Q: The target is DNA-directed RNA polymerase subunit Rpo11 from Euryarchaeota: MAMKLKLLELTDDKARILFEGEGNTYVNALAAELINDPGVDVAHHKQAFQFSDPELAVTTVGGRPPLLAITDAAKRLSGYAGELLQQMEALETA

The starting binder is a nanobody: QLQLVESGGGLVQPGGSLRLSCAASGFTFSSYNMAWVRQPHGKGLEYIATISKKKGSKYYSDSVKGRFTISRDNAKNTLYLQMNSLKPEDTAMYYCARLQVKGGKLEMYKGQGTQVTVSS

Folding the sequences together gives this model.
Amino acid sequence: MAMKLKLLELTDDKARILFEGEGNTYVNALAAELINDPGVDVAHHKQAFQFSDPELAVTTVGGRPPLLAITDAAKRLSGYAGELLQQMEALETA
Amino acid sequence: QLQLVESGGGLVQPGGSLRLSCAASGFTFSSYNMAWVRQPHGKGLEYIATISKKKGSKYYSDSVKGRFTISRDNAKNTLYLQMNSLKPEDTAMYYCARLQVKGGKLEMYKGQGTQVTVSS
Repeated sequence: MAMKLKLLELTDDKARILFEGEGNTYVNALAAELINDPGVDVAHHKQAFQFSDPELAVTTVGGRPPLLAITDAAKRLSGYAGELLQQMEALETA
Repeated sequence: QLQLVESGGGLVQPGGSLRLSCAASGFTFSSYNMAWVRQPHGKGLEYIATISKKKGSKYYSDSVKGRFTISRDNAKNTLYLQMNSLKPEDTAMYYCARLQVKGGKLEMYKGQGTQVTVSS
């Protein structure tokens, strides 16, 4: 649908995922959210060249699975969007 | 033959403590990251604590951080979970799990589990 994911690398403590399509802003938000996870050592977005699809690179510690860390970060971002929607609806009726 | 055998579960009052053990056999225990996962009745699996191979660094979910402690004894091939300040919402089947990446996928091998019930 909107974006496609390709897993470029997965080890016990590292994941690299390519976000094909229009995922650049989303990948930046994921990286920022991942930095707040105490089980994440490194999280950053990168592009190989202009107009290339963005890559998310994550390294974890403490045995935390990197894909789980990414999934949890995505769930938190989804929750923030829901919270915003509720607050906007409240403003509209005030 | 790969085996993970959990023990130490039971019925405990809120505020109480339990210590879970997991005896591992059939693989080189010190070469794998290990986890405790739990499944409340009728719900999905939750990863609650992990411990890295060799050095034993640890991660905890927010739901258990500060109350639970994961540890391992590589000489005894045993994984532990010390659970303190137990709450009714901690009621679940608790599984010891071996984690690995195989063929580009995270794979989990879990035991049969031990039931923990926190109730008055």

How does it sit on the target?

A: Every structure and binding outcome here is a prediction, with nothing measured. Numbering runs sequentially along each chain, without an antibody scheme.

Binder N33, T50, S52, S57 and Y59 gather around the target's G62–R64 loop, with binder L106 against target P65 and binder Y47 against helical target L68. Binder K53 and V101 meet the target's L10–D12 stretch, where a strand becomes a loop.

Q: What does T50->L do?

A: Binder T50 hydrogen-bonds to the backbone of target G62 and R64 and rests against G63. The mutation is predicted to be severely damaging. No reliable binding arrangement emerges, probably because leucine adds bulk and has no hydroxyl to offer the loop's backbone.

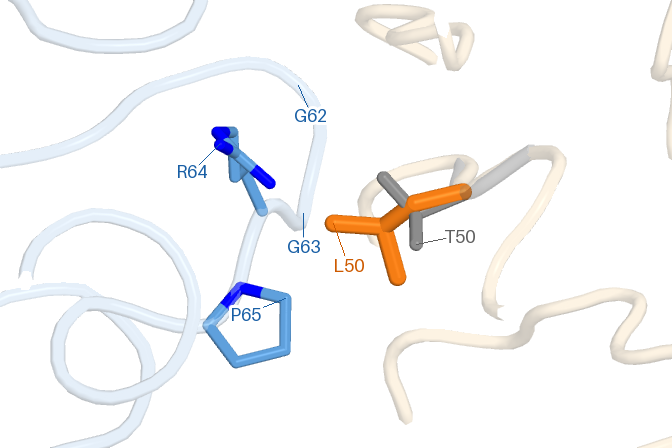
T50->L is laid onto the earlier pose, with the old side chain gray, the new one orange and target G62–P65 blue. Each close-up shows one of several predicted models, with close polar atoms joined by dashes; only those that persist from model to model count as bonds in the text.

Q: What about S52->T?

A: Binder S52 lies against target G62. Computed binding goes down sharply, and the mutant cannot be placed with confidence. Threonine keeps the hydroxyl, so its branch next to the backbone may be what fits poorly.

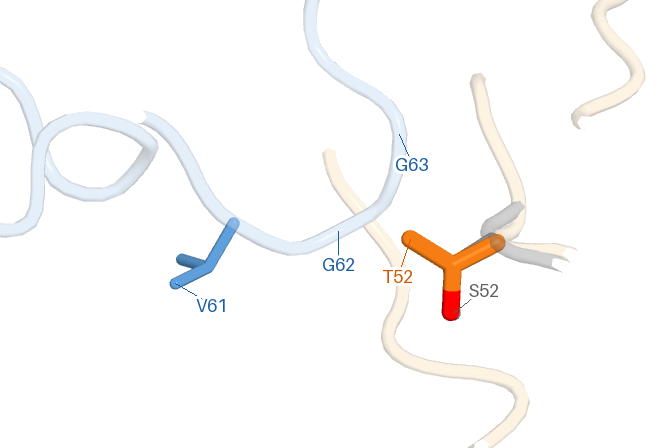
S52->T is overlaid on the earlier pose beside target V61, G62 and G63.

Q: And T50->M?

A: This again replaces the threonine bonded to the backbone of target G62 and R64. It is predicted to destabilize the complex greatly, leaving no dependable pose. Flexible methionine fares like leucine, suggesting that the site needs something small and polar.

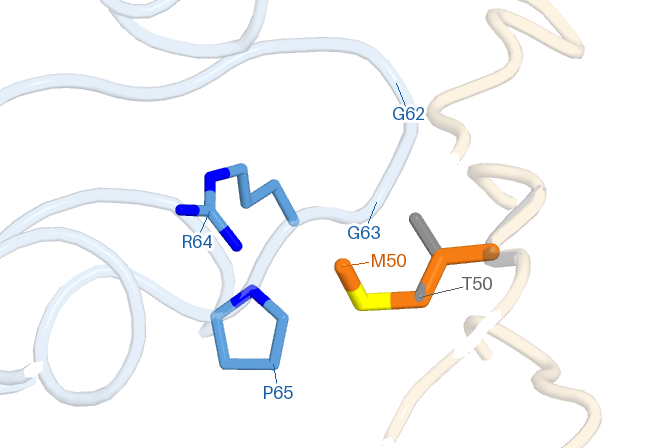
T50->M is overlaid on the earlier pose beside target G62–P65.

Q: How does V101->T fare?

A: Binder V101 touches target L10 and T11, and its backbone hydrogen-bonds to D12. The mutation is predicted to be beneficial, and this mutant becomes the current lead. Threonine keeps those contacts and adds hydrogen bonds to target D12 and the T11 backbone. The likely advantage is a valine-like shape with a hydroxyl suited to this polar loop.

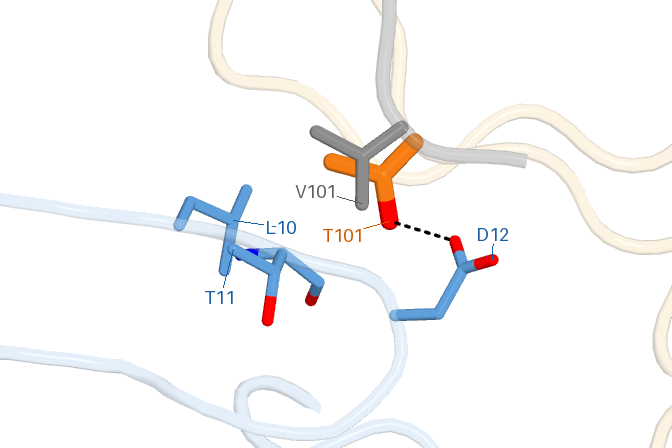
V101->T is shown with target L10, T11 and D12.

Q: What happens with K53->Y?

A: Binder K53 forms a salt bridge with target D12. Tyrosine is predicted to diminish binding drastically. The mutant's placement is uncertain, plausibly because a neutral ring cannot replace the charge pairing.

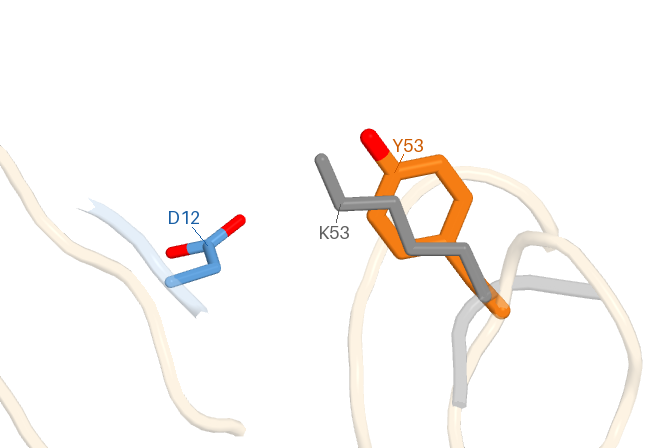
K53->Y is shown with target D12.

Q: What about G104->L?

A: Binder G104 only grazes target L7 and L10. Computed binding goes up, so L104 joins T101 in the current lead. Leucine settles against target L7, E9 and L10, and having a side chain here probably covers strand surface that glycine leaves open.

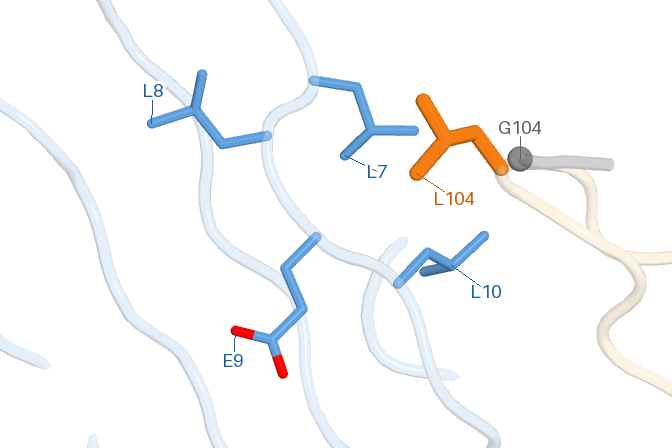
G104->L appears beside target L7–L10.

Q: What does T101->K do?

A: Binder T101 contacts target L10 and hydrogen-bonds with T11 and D12. Lysine is predicted to be highly deleterious, and no convincing pose remains. Despite the nearby acidic D12, a long charged chain seems unable to reproduce threonine's close fit.

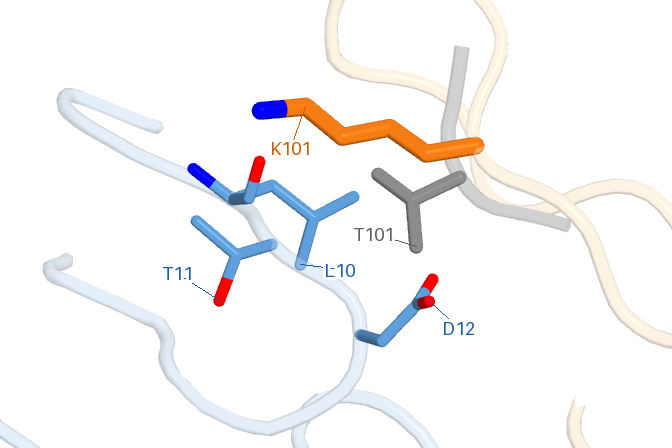
T101->K is overlaid on the earlier pose beside target L10–D12.

Q: And K58->R?

A: Binder K58 makes only glancing contact with target G62. The mutation is predicted to be neutral and is not kept. Arginine is just as peripheral, which probably explains the indifference.

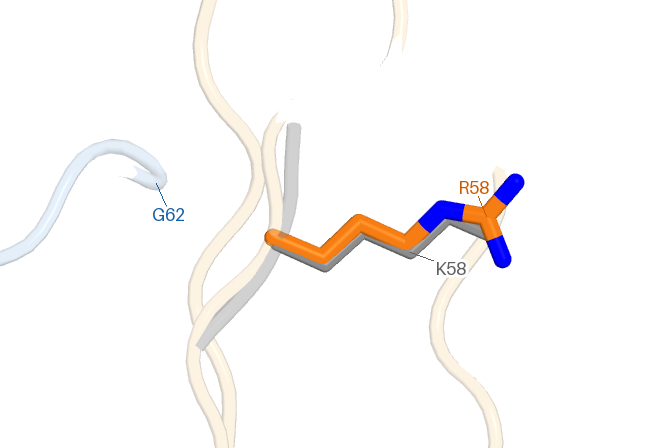
K58->R is shown with target G62.

Q: How does L106->Q fare?

A: Binder L106 rests on target P65. Glutamine is predicted to boost binding and enters the current lead. It keeps P65, reaches target L10 and L67, and hydrogen-bonds to the L67 backbone. Binder T101 also gains a bond to the backbone of target D12. Longer reach and a polar tip plausibly help glutamine span strand and helix.

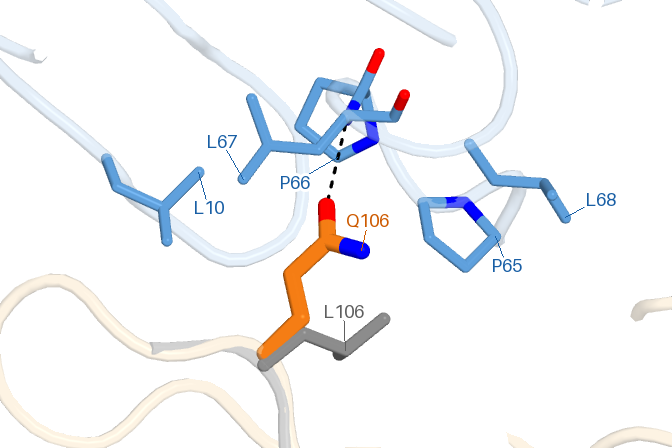
L106->Q appears with target L10 and P65–L68.

Q: What happens with S52->N?

A: Binder S52 sits against target G62. Asparagine is predicted to be tolerated, though the current lead keeps serine. The G62 contact persists, suggesting that threonine's trouble comes from its branch near the backbone more than from size.

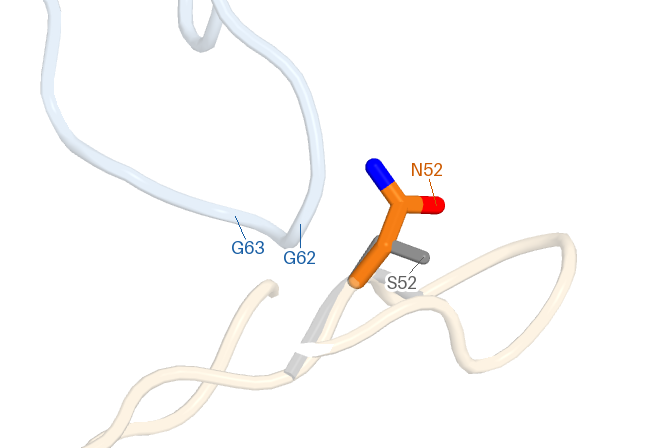
S52->N is shown beside target G62 and G63.

Q: What about Q106->I?

A: Binder Q106 touches target L10, P65 and L67 and bonds to the L67 backbone. Computed binding goes down steeply. Isoleucine retains only L10, missing even the P65 contact that leucine makes, so its shape probably matters along with the lost amide.

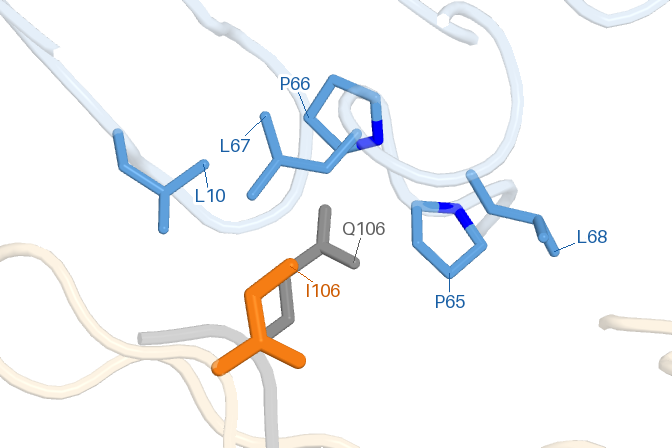
Q106->I appears with target L10 and P65–L68.

Q: And S57->G?

A: Binder S57 hydrogen-bonds to the backbone of target G62. The mutation is predicted to be neutral, and serine stays. Glycine merely brushes G62, and binder Q106 loses both its packing and its hydrogen bond with target L67. The contacts do not explain why this costs so little, which cautions against crediting glutamine's benefit to that bond alone.

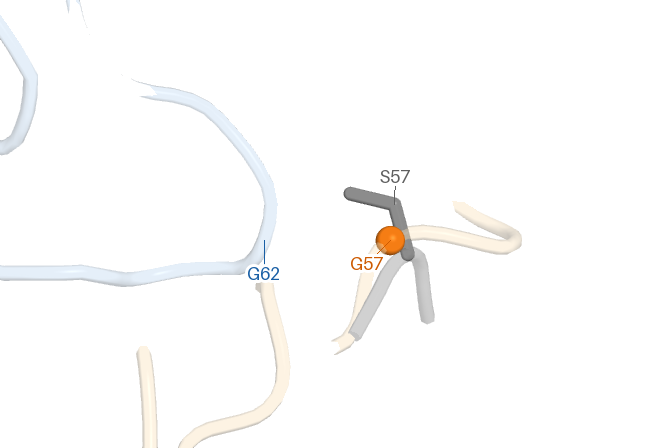
S57->G is shown with target G62.

Q: What does Y59->W do?

A: Binder Y59 lies across target loop residues P38, G39, G62 and R64. Computed binding holds about level, so tyrosine remains. Tryptophan touches just G39 and R64, but its broad ring may compensate.

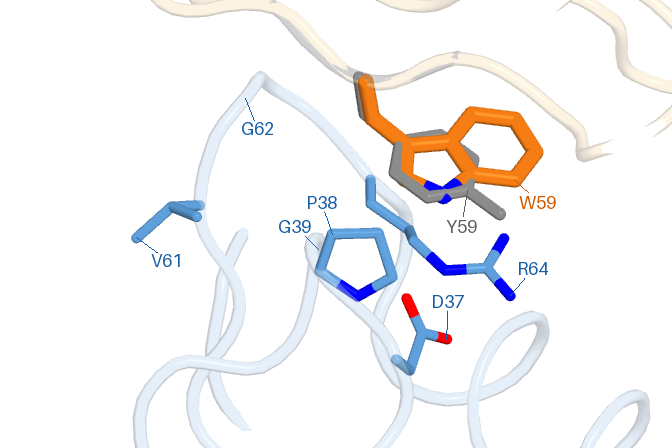
Y59->W appears with target D37–G39, V61, G62 and R64.

Q: How about Y59->M?

A: This removes the ring lying on target P38, G39, G62 and R64. It is predicted to destabilize the complex strongly. Methionine keeps all but P38, while binder Q106 gains a bond to the backbone of target T11. Since tryptophan also loses P38, the missing flat aromatic surface is the likelier cause.

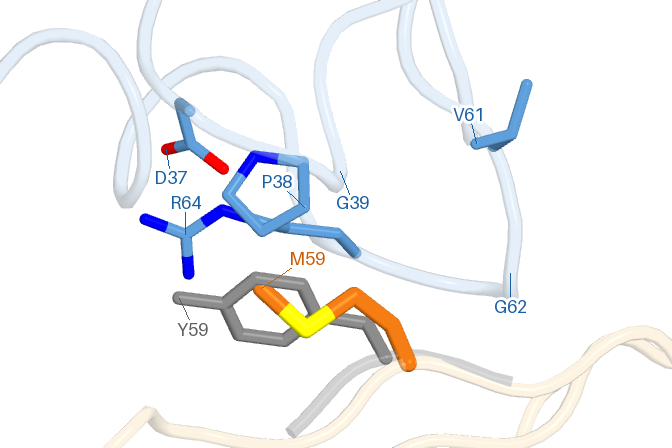
Y59->M appears with target D37–G39, V61, G62 and R64.

Q: And Y59->H?

A: The same tyrosine contacts with target P38, G39, G62 and R64 are involved. Histidine is predicted to be tolerated, without displacing the current lead. It preserves them all, supporting the idea that a ring matters more than tyrosine's hydroxyl.

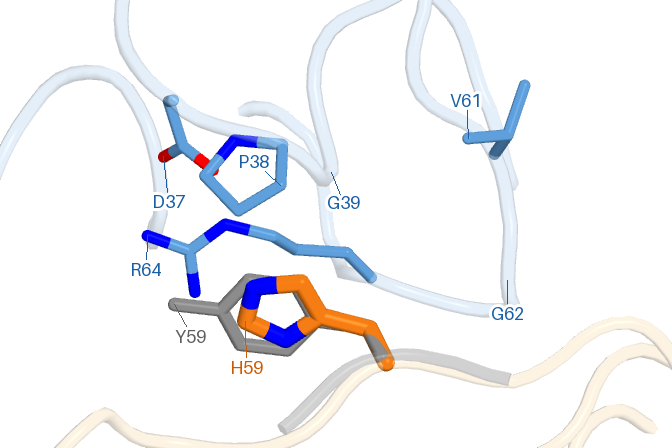
Y59->H appears with target D37–G39, V61, G62 and R64.

Q: What happens with L104->T?

A: Binder L104 covers target L7, E9 and L10. Computed binding is essentially unchanged, and leucine stays. Threonine touches only L7, while binder Q106 gains a bond to the backbone of target T11. Either the L7 contact may suffice or the new bond may offset the loss.

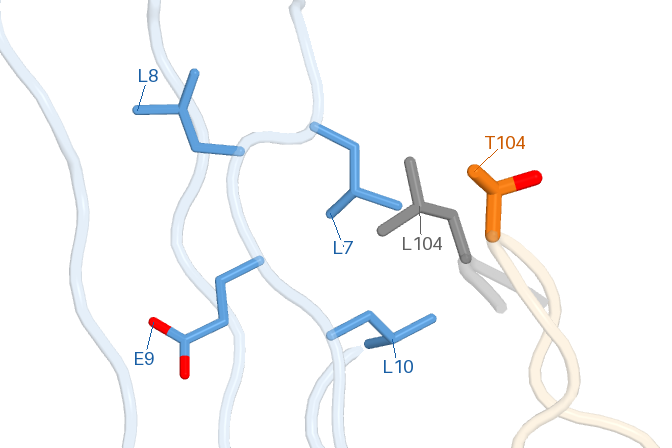
L104->T is shown beside target L7–L10.

Q: What about K58->V?

A: Binder K58 just skims target G62. Valine is predicted to be neutral and is not carried forward. It makes equally little contact, so neither charge nor length seems important here.

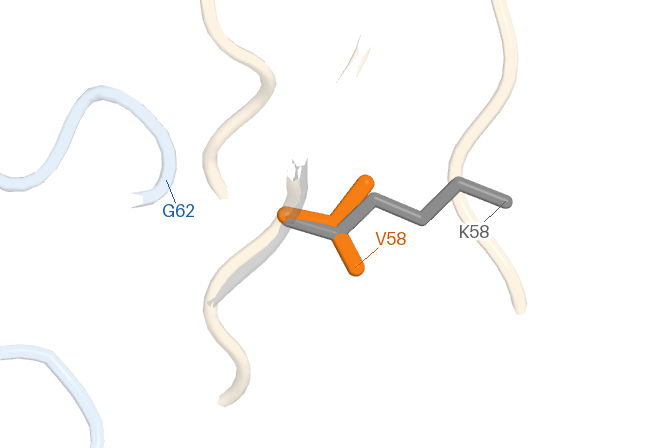
K58->V is shown with target G62.

Q: Which design comes out best overall?

A: The design carrying V101->T, G104->L and L106->Q has far better predicted binding than the start, although confidence in its modelled interface is moderate. Its sequence is: QLQLVESGGGLVQPGGSLRLSCAASGFTFSSYNMAWVRQPHGKGLEYIATISKKKGSKYYSDSVKGRFTISRDNAKNTLYLQMNSLKPEDTAMYYCARLQTKGLKQEMYKGQGTQVTVSS

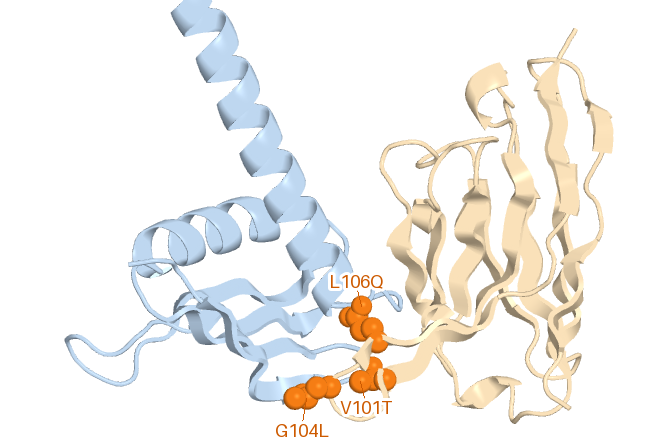
The whole final complex shows the target in pale blue, the binder in pale orange and the mutated side chains as orange spheres.

Q: What does this target want from a binder?

A: The predictions favor a close, polar fit to its loops. Binder T50 supplies a compact hydroxyl for the backbone around target G62–R64, while binder K53 and T101 meet target D12 with a positive charge and hydrogen bonds. They also favor an aromatic ring at binder position 59, leucine or threonine at 104 against target L7, and glutamine at 106 between target L10 and P65–L67.

Binder position 58 appears permissive, 57 accepts glycine, and 52 takes serine or asparagine. The predictions argue against larger hydrophobic residues at binder position 50, threonine's branching at 52, trading the charge at 53 for tyrosine, losing the ring at 59, lysine at 101 and isoleucine at 106.